Target, a plasmid stabilization system protein from Eubacteriales (possibly one domain of it): MYQVDISPSANHILNMYTDFCVRDNGMECALRLLDSYDEKISFLEMQPKIGCSRLKYIPDKYRVLNFWPHLWFVFQIYEDSQVVKIEYIIDDRQNYGPFLR

Starting binder, a nanobody numbered sequentially along its chain: QVQLVESGGGLVQAGGSLRLSCVVSGSIFDVKLMGWYRQAPGKQRELVAAIINDRHIYYVDSVKGRFTISKDNAKKTVYLQMNSLKPEDTADYFCNLKFQDRHIERVWGQGTQVTVSS

Here is the predicted structure of the unmutated complex.
Amino acid sequence: MYQVDISPSANHILNMYTDFCVRDNGMECALRLLDSYDEKISFLEMQPKIGCSRLKYIPDKYRVLNFWPHLWFVFQIYEDSQVVKIEYIIDDRQNYGPFLR
Amino acid sequence: QVQLVESGGGLVQAGGSLRLSCVVSGSIFDVKLMGWYRQAPGKQRELVAAIINDRHIYYVDSVKGRFTISKDNAKKTVYLQMNSLKPEDTADYFCNLKFQDRHIERVWGQGTQVTVSS
């Protein structure tokens, strides 16, 4: 079972999209977003290597996992410490290629 | 390990008030969601009130204007002030937290029973 850590940058993006849900779609949207987030965190704790998708513009060292429409965890697995580190959350409607290394 | 202990429930007549407390054995900074849930016999657990991102406050429609959620960071406590209580508010009440940097939202306390007589 892996420990899942979220970077400050990724956590900020999660907070931002939670706020957008409240503003644009109401509290129920925010509640559903947080539930989907938790479900996928639980998945990463158990099976971080299974079911990972690819996004064309993401460097090969990262794995990606969709947790909400258009939103993806961008993460790495550190086997020695049994840690999954979520480095970024990205919106697939935006171009991140030049900014991720 | 985070522990949650609810208290403040009891038997109260309709129209009365109760204040529930949830004491947390950890920091309540950086909490994504602080929620009060209730479960009546034979029914599914429902979210009653929540604080999201430390700024957005949710209430289920049946309690709006009667219930108030709040927190005290120094005491590591989340409160639910329940006014104008109705028999349909009778349930076991539970708090639950979702932290930003750890996945512990599955931790539930034992709950506190609220019984509202007519």

The site lay mainly on the target's helices, where nonpolar Leu14, Val22, Met27, Leu31 and Leu34 sat among polar Asn11 and Asn15 and acidic Asp19, Asp35, Asp38 and Glu45. All structures and binding outcomes here were computed, and none was tested experimentally. Every replacement was made in the binder, on the running best.

## Mutant 1

Histidine 103 to threonine changed a CDR3 residue that rested against target Ile41. The modeled complex suggested that binding was about the same as in the starting design, which remained the running best. Threonine only grazed target Gln3, Val4 and Glu45, so the Ile41 contact apparently mattered little at this stage.

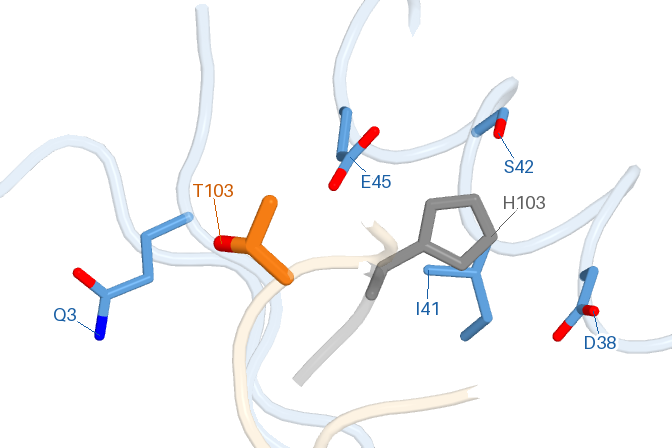
Histidine 103 to threonine, old side chain gray and new orange, with target residues including Ile41 and Glu45 in blue. These views use one predicted model apiece and draw its polar contacts as dashes; the text counts only contacts that most of the models share.

## Mutant 2

Lysine 32 to arginine altered CDR1, where lysine lay against target Leu14 and Leu34 and hydrogen-bonded to Asn15. This variant was predicted to bind better and became the running best. Arginine kept both leucine contacts and bonded to target Asn11 instead. Its longer reach and multiple hydrogen-bond donors may have suited this mix of nonpolar and amide side chains.

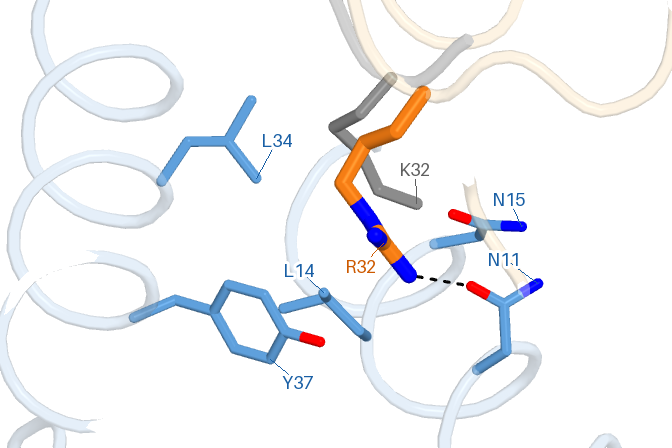
Lysine 32 to arginine, near target Asn11, Leu14, Asn15 and Leu34.

## Mutant 3

Histidine 56 to valine replaced a CDR2 residue that hydrogen-bonded to target Asp19 and touched Val22 and Met27. I read the prediction as a large loss for binding. No reliable pose emerged, perhaps because valine could not bond to Asp19 and nothing made up for it.

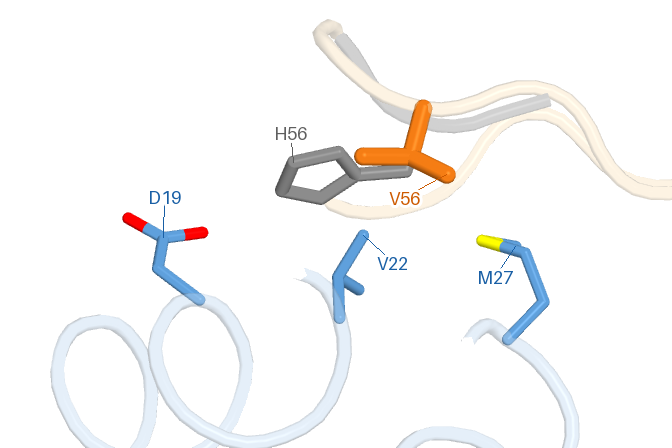
Histidine 56 to valine, overlaid on the earlier pose, with target Asp19, Val22 and Met27.

## Mutant 4

Lysine 98 to histidine changed CDR3's salt-bridge partner for target Asp38. Prediction: the replacement weakened binding. Histidine still hydrogen-bonded to Asp38, but a mostly neutral ring likely offered less than a positive charge. Binder Arg102 gained a salt bridge to target Glu45, while binder Gln100 lost its bond to Asn15.

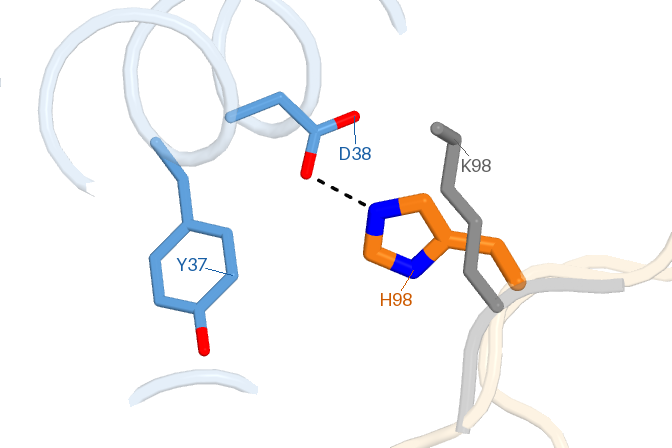
Lysine 98 to histidine, beside target Tyr37 and Asp38.

## Mutant 5

Arginine 55 to lysine, histidine 56 to methionine and tyrosine 58 to isoleucine came together in CDR2. The first two old residues bonded to target Asp19, and the tyrosine covered Met27 and Leu31. Modeling suggested much looser binding, with no dependable placement. Disturbing both partners of Asp19 was one possible cause.

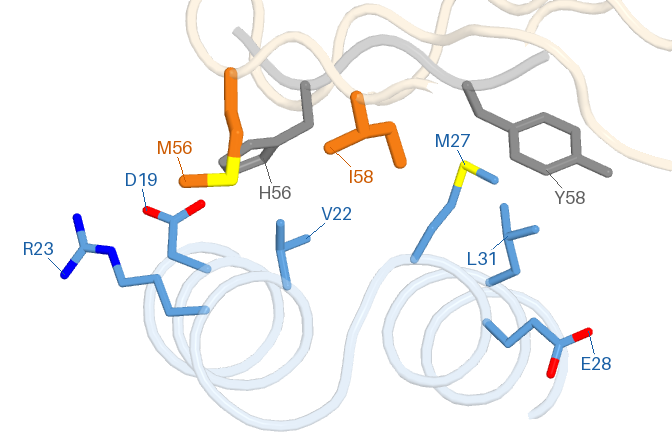
Histidine 56 to methionine and tyrosine 58 to isoleucine, near target Asp19, Val22, Met27 and Leu31.

## Mutant 6

This mutant combined arginine 32 to methionine, asparagine 53 to lysine and tyrosine 58 to leucine. The old residues met target Asn11, Leu14 and Leu34; Asn15; and Met27 and Leu31, respectively. The variant was expected to bind far worse. Its position was uncertain, leaving no contacts to explain the result.

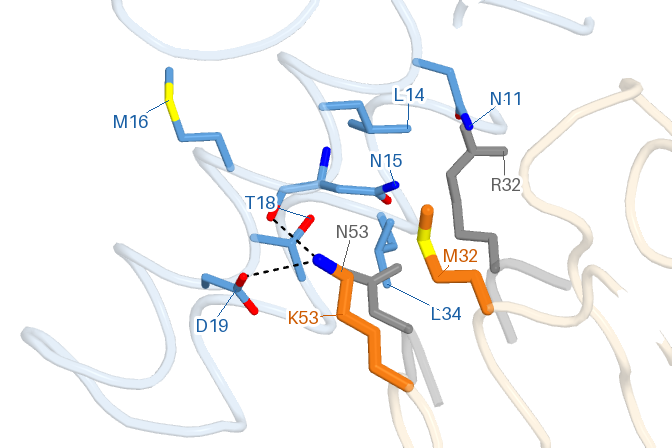
Arginine 32 to methionine and asparagine 53 to lysine, near target Asn11, Leu14 and Asn15.

## Mutant 7

Isoleucine 52 to threonine, histidine 56 to valine and aspartate 101 to threonine were made together. Ile52 lay on target Met27, Leu31 and Leu34, His56 engaged Asp19, Val22 and Met27, and Asp101 brushed Ile6. I took the prediction as a gain for binding, and all three were carried forward.

The pose shifted. Binder Thr52 hydrogen-bonded to target Asp19, Val56 nestled against Asp19, Val22 and Arg23, and Thr101 made no lasting contact. Binder Leu33, Leu47 and Ala50 now met target Met27, while Arg55 lost its salt bridge. Valine 56 had fared badly alone, so threonine 52 may have supplied the missing bond to Asp19, though it was never tested separately.

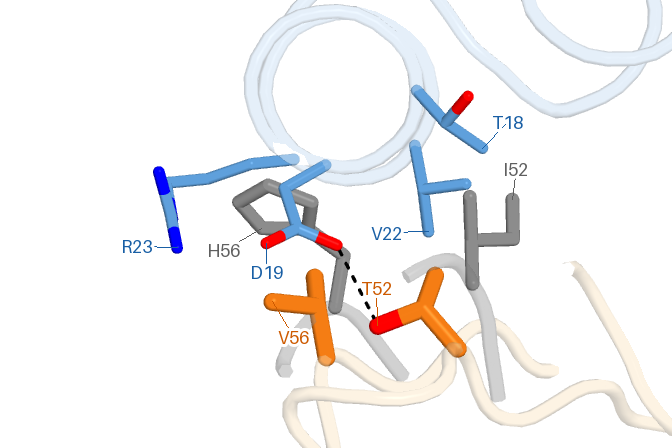
Histidine 56 to valine and isoleucine 52 to threonine, with the old binder overlaid on the new pose, near target Asp19, Val22 and Arg23.

## Mutant 8

Leucine 33 to valine, isoleucine 104 to phenylalanine and arginine 106 to isoleucine spanned CDR1 and CDR3. Leu33 touched target Met27, Ile104 lay on Tyr37 and Asp38, and Arg106 formed salt bridges with Asp35 and Asp38. Prediction: binding weakened sharply. No credible pose was found, and removing the charge facing two aspartates plausibly contributed.

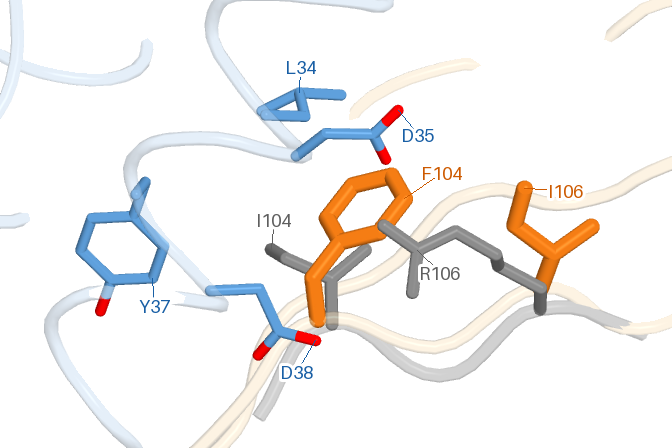
Isoleucine 104 to phenylalanine and arginine 106 to isoleucine, overlaid on the earlier pose, with target Asp35, Tyr37 and Asp38.

## Mutant 9

Valine 56 to proline changed the residue set against target Asp19, Val22 and Arg23. The model pointed to far looser binding and gave no trustworthy pose. Proline restricts the backbone and lacks an amide hydrogen, so it may have distorted CDR2.

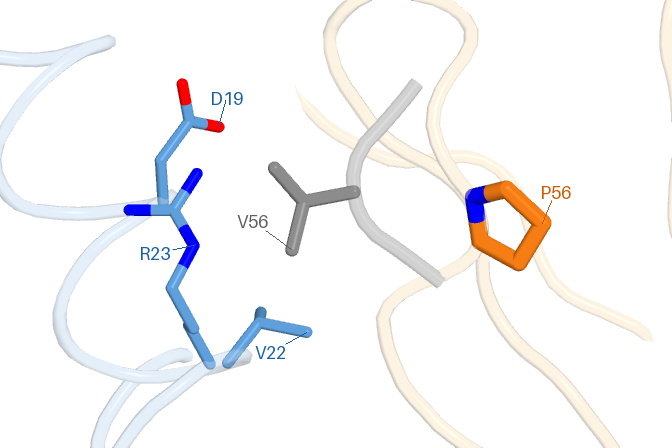
Valine 56 to proline, overlaid on the earlier pose, with target Asp19, Val22 and Arg23.

## Mutant 10

Leucine 33 to glutamine and tyrosine 58 to phenylalanine, both at target Met27, accompanied isoleucine 104 to phenylalanine, at Tyr37 and Asp38. The variant was predicted to bind much worse. It docked differently: Gln33 met target Leu34, Phe58 had no stable contact, and Phe104 only skimmed Asp38. The ring may have fitted poorly where isoleucine had also made a backbone hydrogen bond to Asp38.

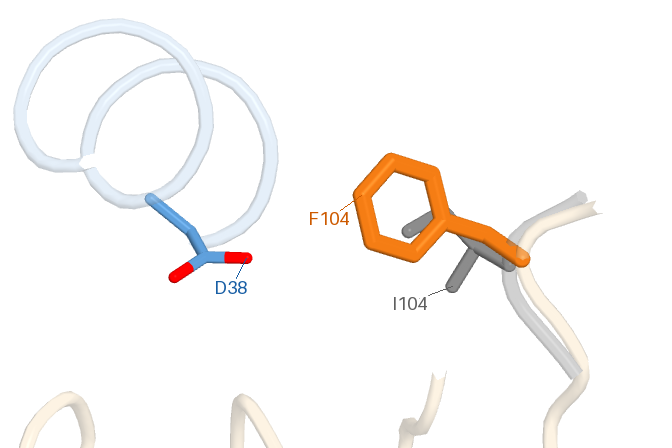
Isoleucine 104 to phenylalanine, with the old binder overlaid on the new pose, near target Asp38.

## Mutant 11

The replacements were arginine 32 to phenylalanine, arginine 102 to isoleucine and histidine 103 to tryptophan. The old residues hydrogen-bonded to target Asn11 and Asn15, to Gln3, and to Asp38 and Glu45, respectively. To my eye, the prediction was a heavy loss for binding. No convincing pose remained, possibly because several polar contacts were traded for nonpolar bulk.

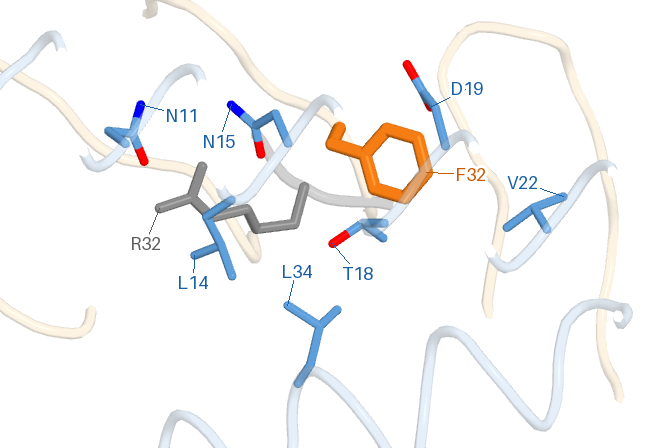
Arginine 32 to phenylalanine, near target Asn11, Leu14, Asn15 and Leu34.

## Mutant 12

Valine 31 to isoleucine, leucine 33 to glutamate and arginine 106 to lysine changed residues that grazed target Asn15, touched Met27, and paired with Asp35 and Asp38, respectively. Prediction: binding weakened greatly. The binder could not be placed reliably. A carboxylate beside the nonpolar patch may have been costly, and lysine may have spanned two aspartates less well.

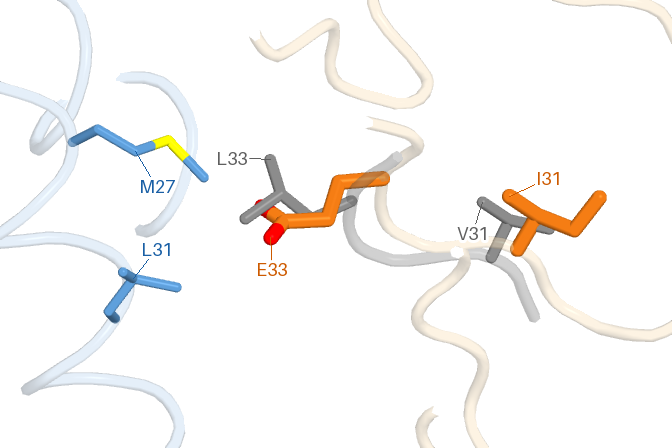
Leucine 33 to glutamate and valine 31 to isoleucine, near target Met27 and Leu31.

## Mutant 13

This mutant carried aspartate 30 to asparagine, asparagine 53 to leucine and valine 56 to asparagine. Asp30 hydrogen-bonded to target Asn11, Asn53 brushed Asn15, and Val56 sat against Asp19, Val22 and Arg23. The modeled complex suggested looser binding. All three new residues made only faint contact with those partners, so the lost bond and slacker packing probably shared the blame.

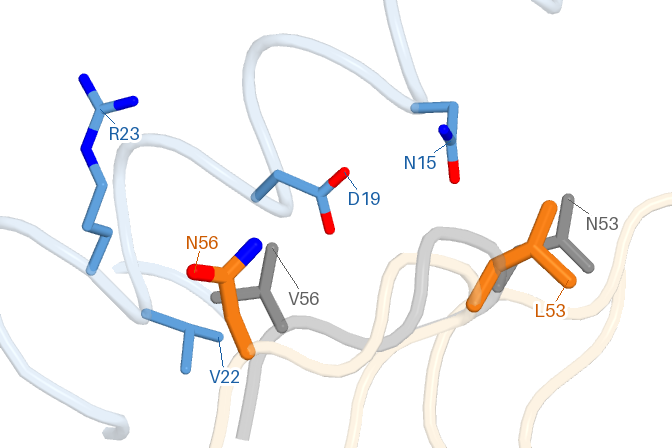
Valine 56 to asparagine and asparagine 53 to leucine, near target Asn15, Asp19, Val22 and Arg23.

## Mutant 14

Aspartate 30 to serine, threonine 52 to lysine and histidine 103 to tyrosine replaced hydrogen-bond partners of target Asn11, of Asp19, and of Asp38 and Glu45, respectively. The variant was expected to bind far worse and had no settled pose. Lysine could complement Asp19 in charge but may have been too long for threonine's place.

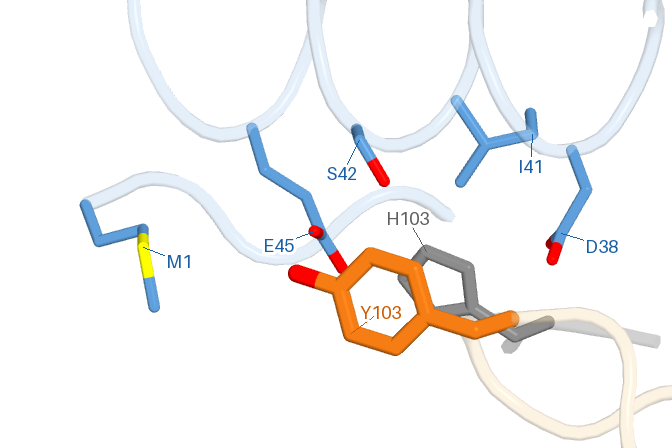
Histidine 103 to tyrosine, overlaid on the earlier pose, with target Asp38, Ile41, Ser42 and Glu45.

## Mutant 15

Isoleucine 28 to valine, isoleucine 57 to threonine and tyrosine 58 to aspartate came together. Ile28 had no regular contact, Ile57 grazed target Val22, and Tyr58 leaned on Met27. As I saw it, this was a predicted gain for binding, and it became the running best.

Asp58 kept the Met27 contact and added a hydrogen bond to its backbone, while contacts at positions 28 and 57 were unchanged. Binder Thr52 gained packing against target Thr18 and Asp19, and Leu47 against Leu31. The backbone bond was a plausible contributor, though no variant isolated it.

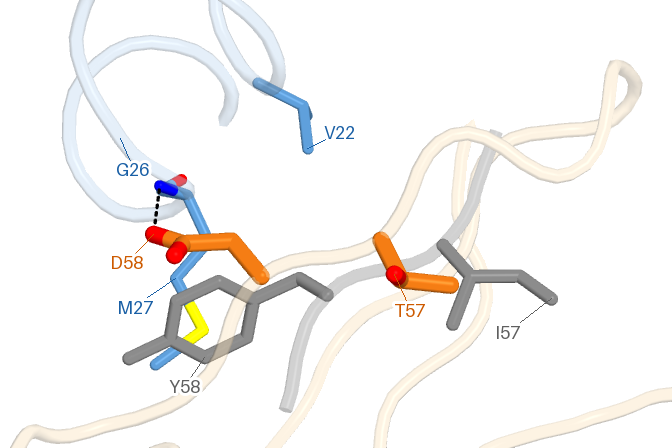
Tyrosine 58 to aspartate and isoleucine 57 to threonine, near target Val22, Gly26 and Met27.

## Mutant 16

Leucine 33 to methionine, alanine 50 to isoleucine and arginine 106 to tryptophan were combined. Leu33 skimmed the target's nonpolar patch, Ala50 touched Met27, and Arg106 paired with Asp35 and Asp38. Prediction: binding weakened. Met33 reached target Ala30 and Leu31, and Ile50 added Val22, but Trp106 found no steady partner. The extra packing apparently did not repay the lost salt bridges and reduced contacts at binder Leu47 and Thr52.

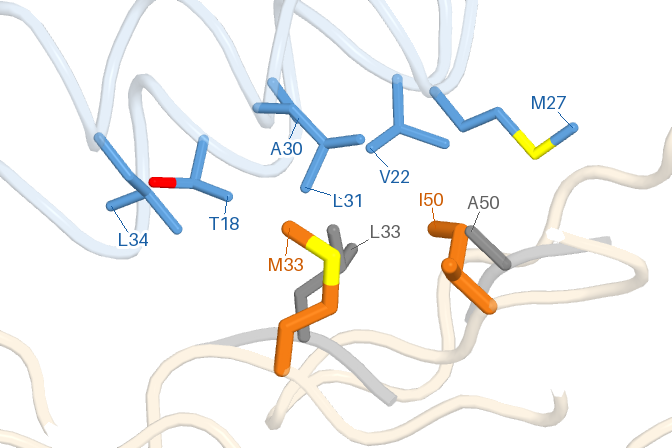
Leucine 33 to methionine and alanine 50 to isoleucine, near target Val22, Met27, Ala30 and Leu31.

## Mutant 17

Arginine 32 to alanine, aspartate 54 to glycine and aspartate 58 to tyrosine replaced hydrogen-bond partners of target Asn11, Asn15 and the Met27 backbone, respectively. Asp54 also sat near the like-charged Asp19. Modeling suggested essentially unchanged binding, and the running best stayed. Ala32 still touched target Leu34, Tyr58 rested on Met27, and the Gly54 backbone bonded to Asp19. Relief of charge repulsion may have offset the lost bonds.

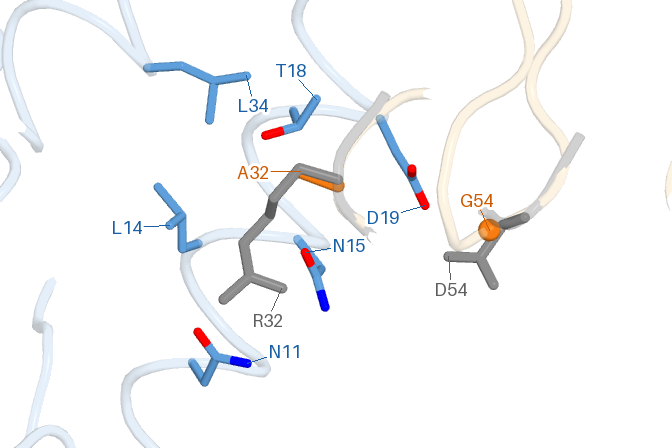
Arginine 32 to alanine and aspartate 54 to glycine, near target Asn11, Asn15, Asp19 and Leu34.

## Mutant 18

Valine 56 to alanine, tyrosine 59 to arginine and histidine 103 to tryptophan were made together. Val56 met target Asp19, Val22 and Arg23, Tyr59 grazed Met27, and His103 bonded to Asp38 and Glu45 while touching Ile41 and Ser42. The variant was predicted to bind far worse. Ala56 lost Asp19, Arg59 still only grazed Met27, and Trp103 held no consistent contact. Losing histidine's network seemed the likeliest cause.

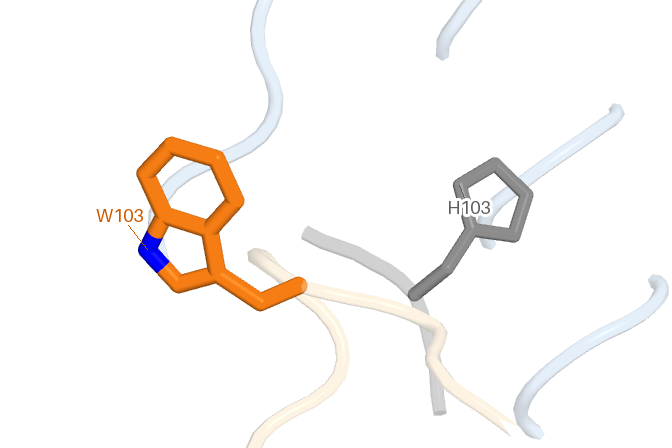
Histidine 103 to tryptophan, with the old binder overlaid on the new pose and no target residue close enough to draw.

## What the predictions favored

The overall best was mutant 15, which also carried the replacements from mutants 2 and 7. It had a confidently modeled interface and was predicted to bind far better than the start.

Final sequence: QVQLVESGGGLVQAGGSLRLSCVVSGSVFDVRLMGWYRQAPGKQRELVAAITNDRVTDYVDSVKGRFTISKDNAKKTVYLQMNSLKPEDTADYFCNLKFQTRHIERVWGQGTQVTVSS

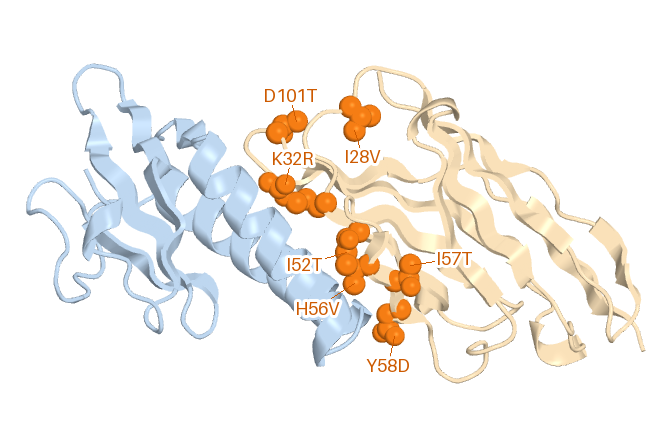
The final complex, target pale blue and binder pale orange, with side chains that differ from the start as orange spheres.

The predictions favored a hydrogen-bond donor for target Asp19, supplied by binder Thr52, with compact nonpolar Val56 beside Val22. Binder Leu47 and Ala50 covered target Met27, and Asp58 bonded to its backbone. Arginine beat lysine at binder position 32, facing target Asn11, Leu14 and Leu34, although alanine was tolerated alongside other changes. In CDR3, the models favored positive Arg106 for target Asp35 and Asp38, polar His103 for Asp38 and Glu45, and aliphatic Ile104 against Leu34 and Tyr37.

They disfavored proline at binder position 56, and valine there without its accompanying replacements. Large aromatics at 103 or 104 and any replacement of Arg106 also accompanied weaker predicted binding, though only in combined mutants.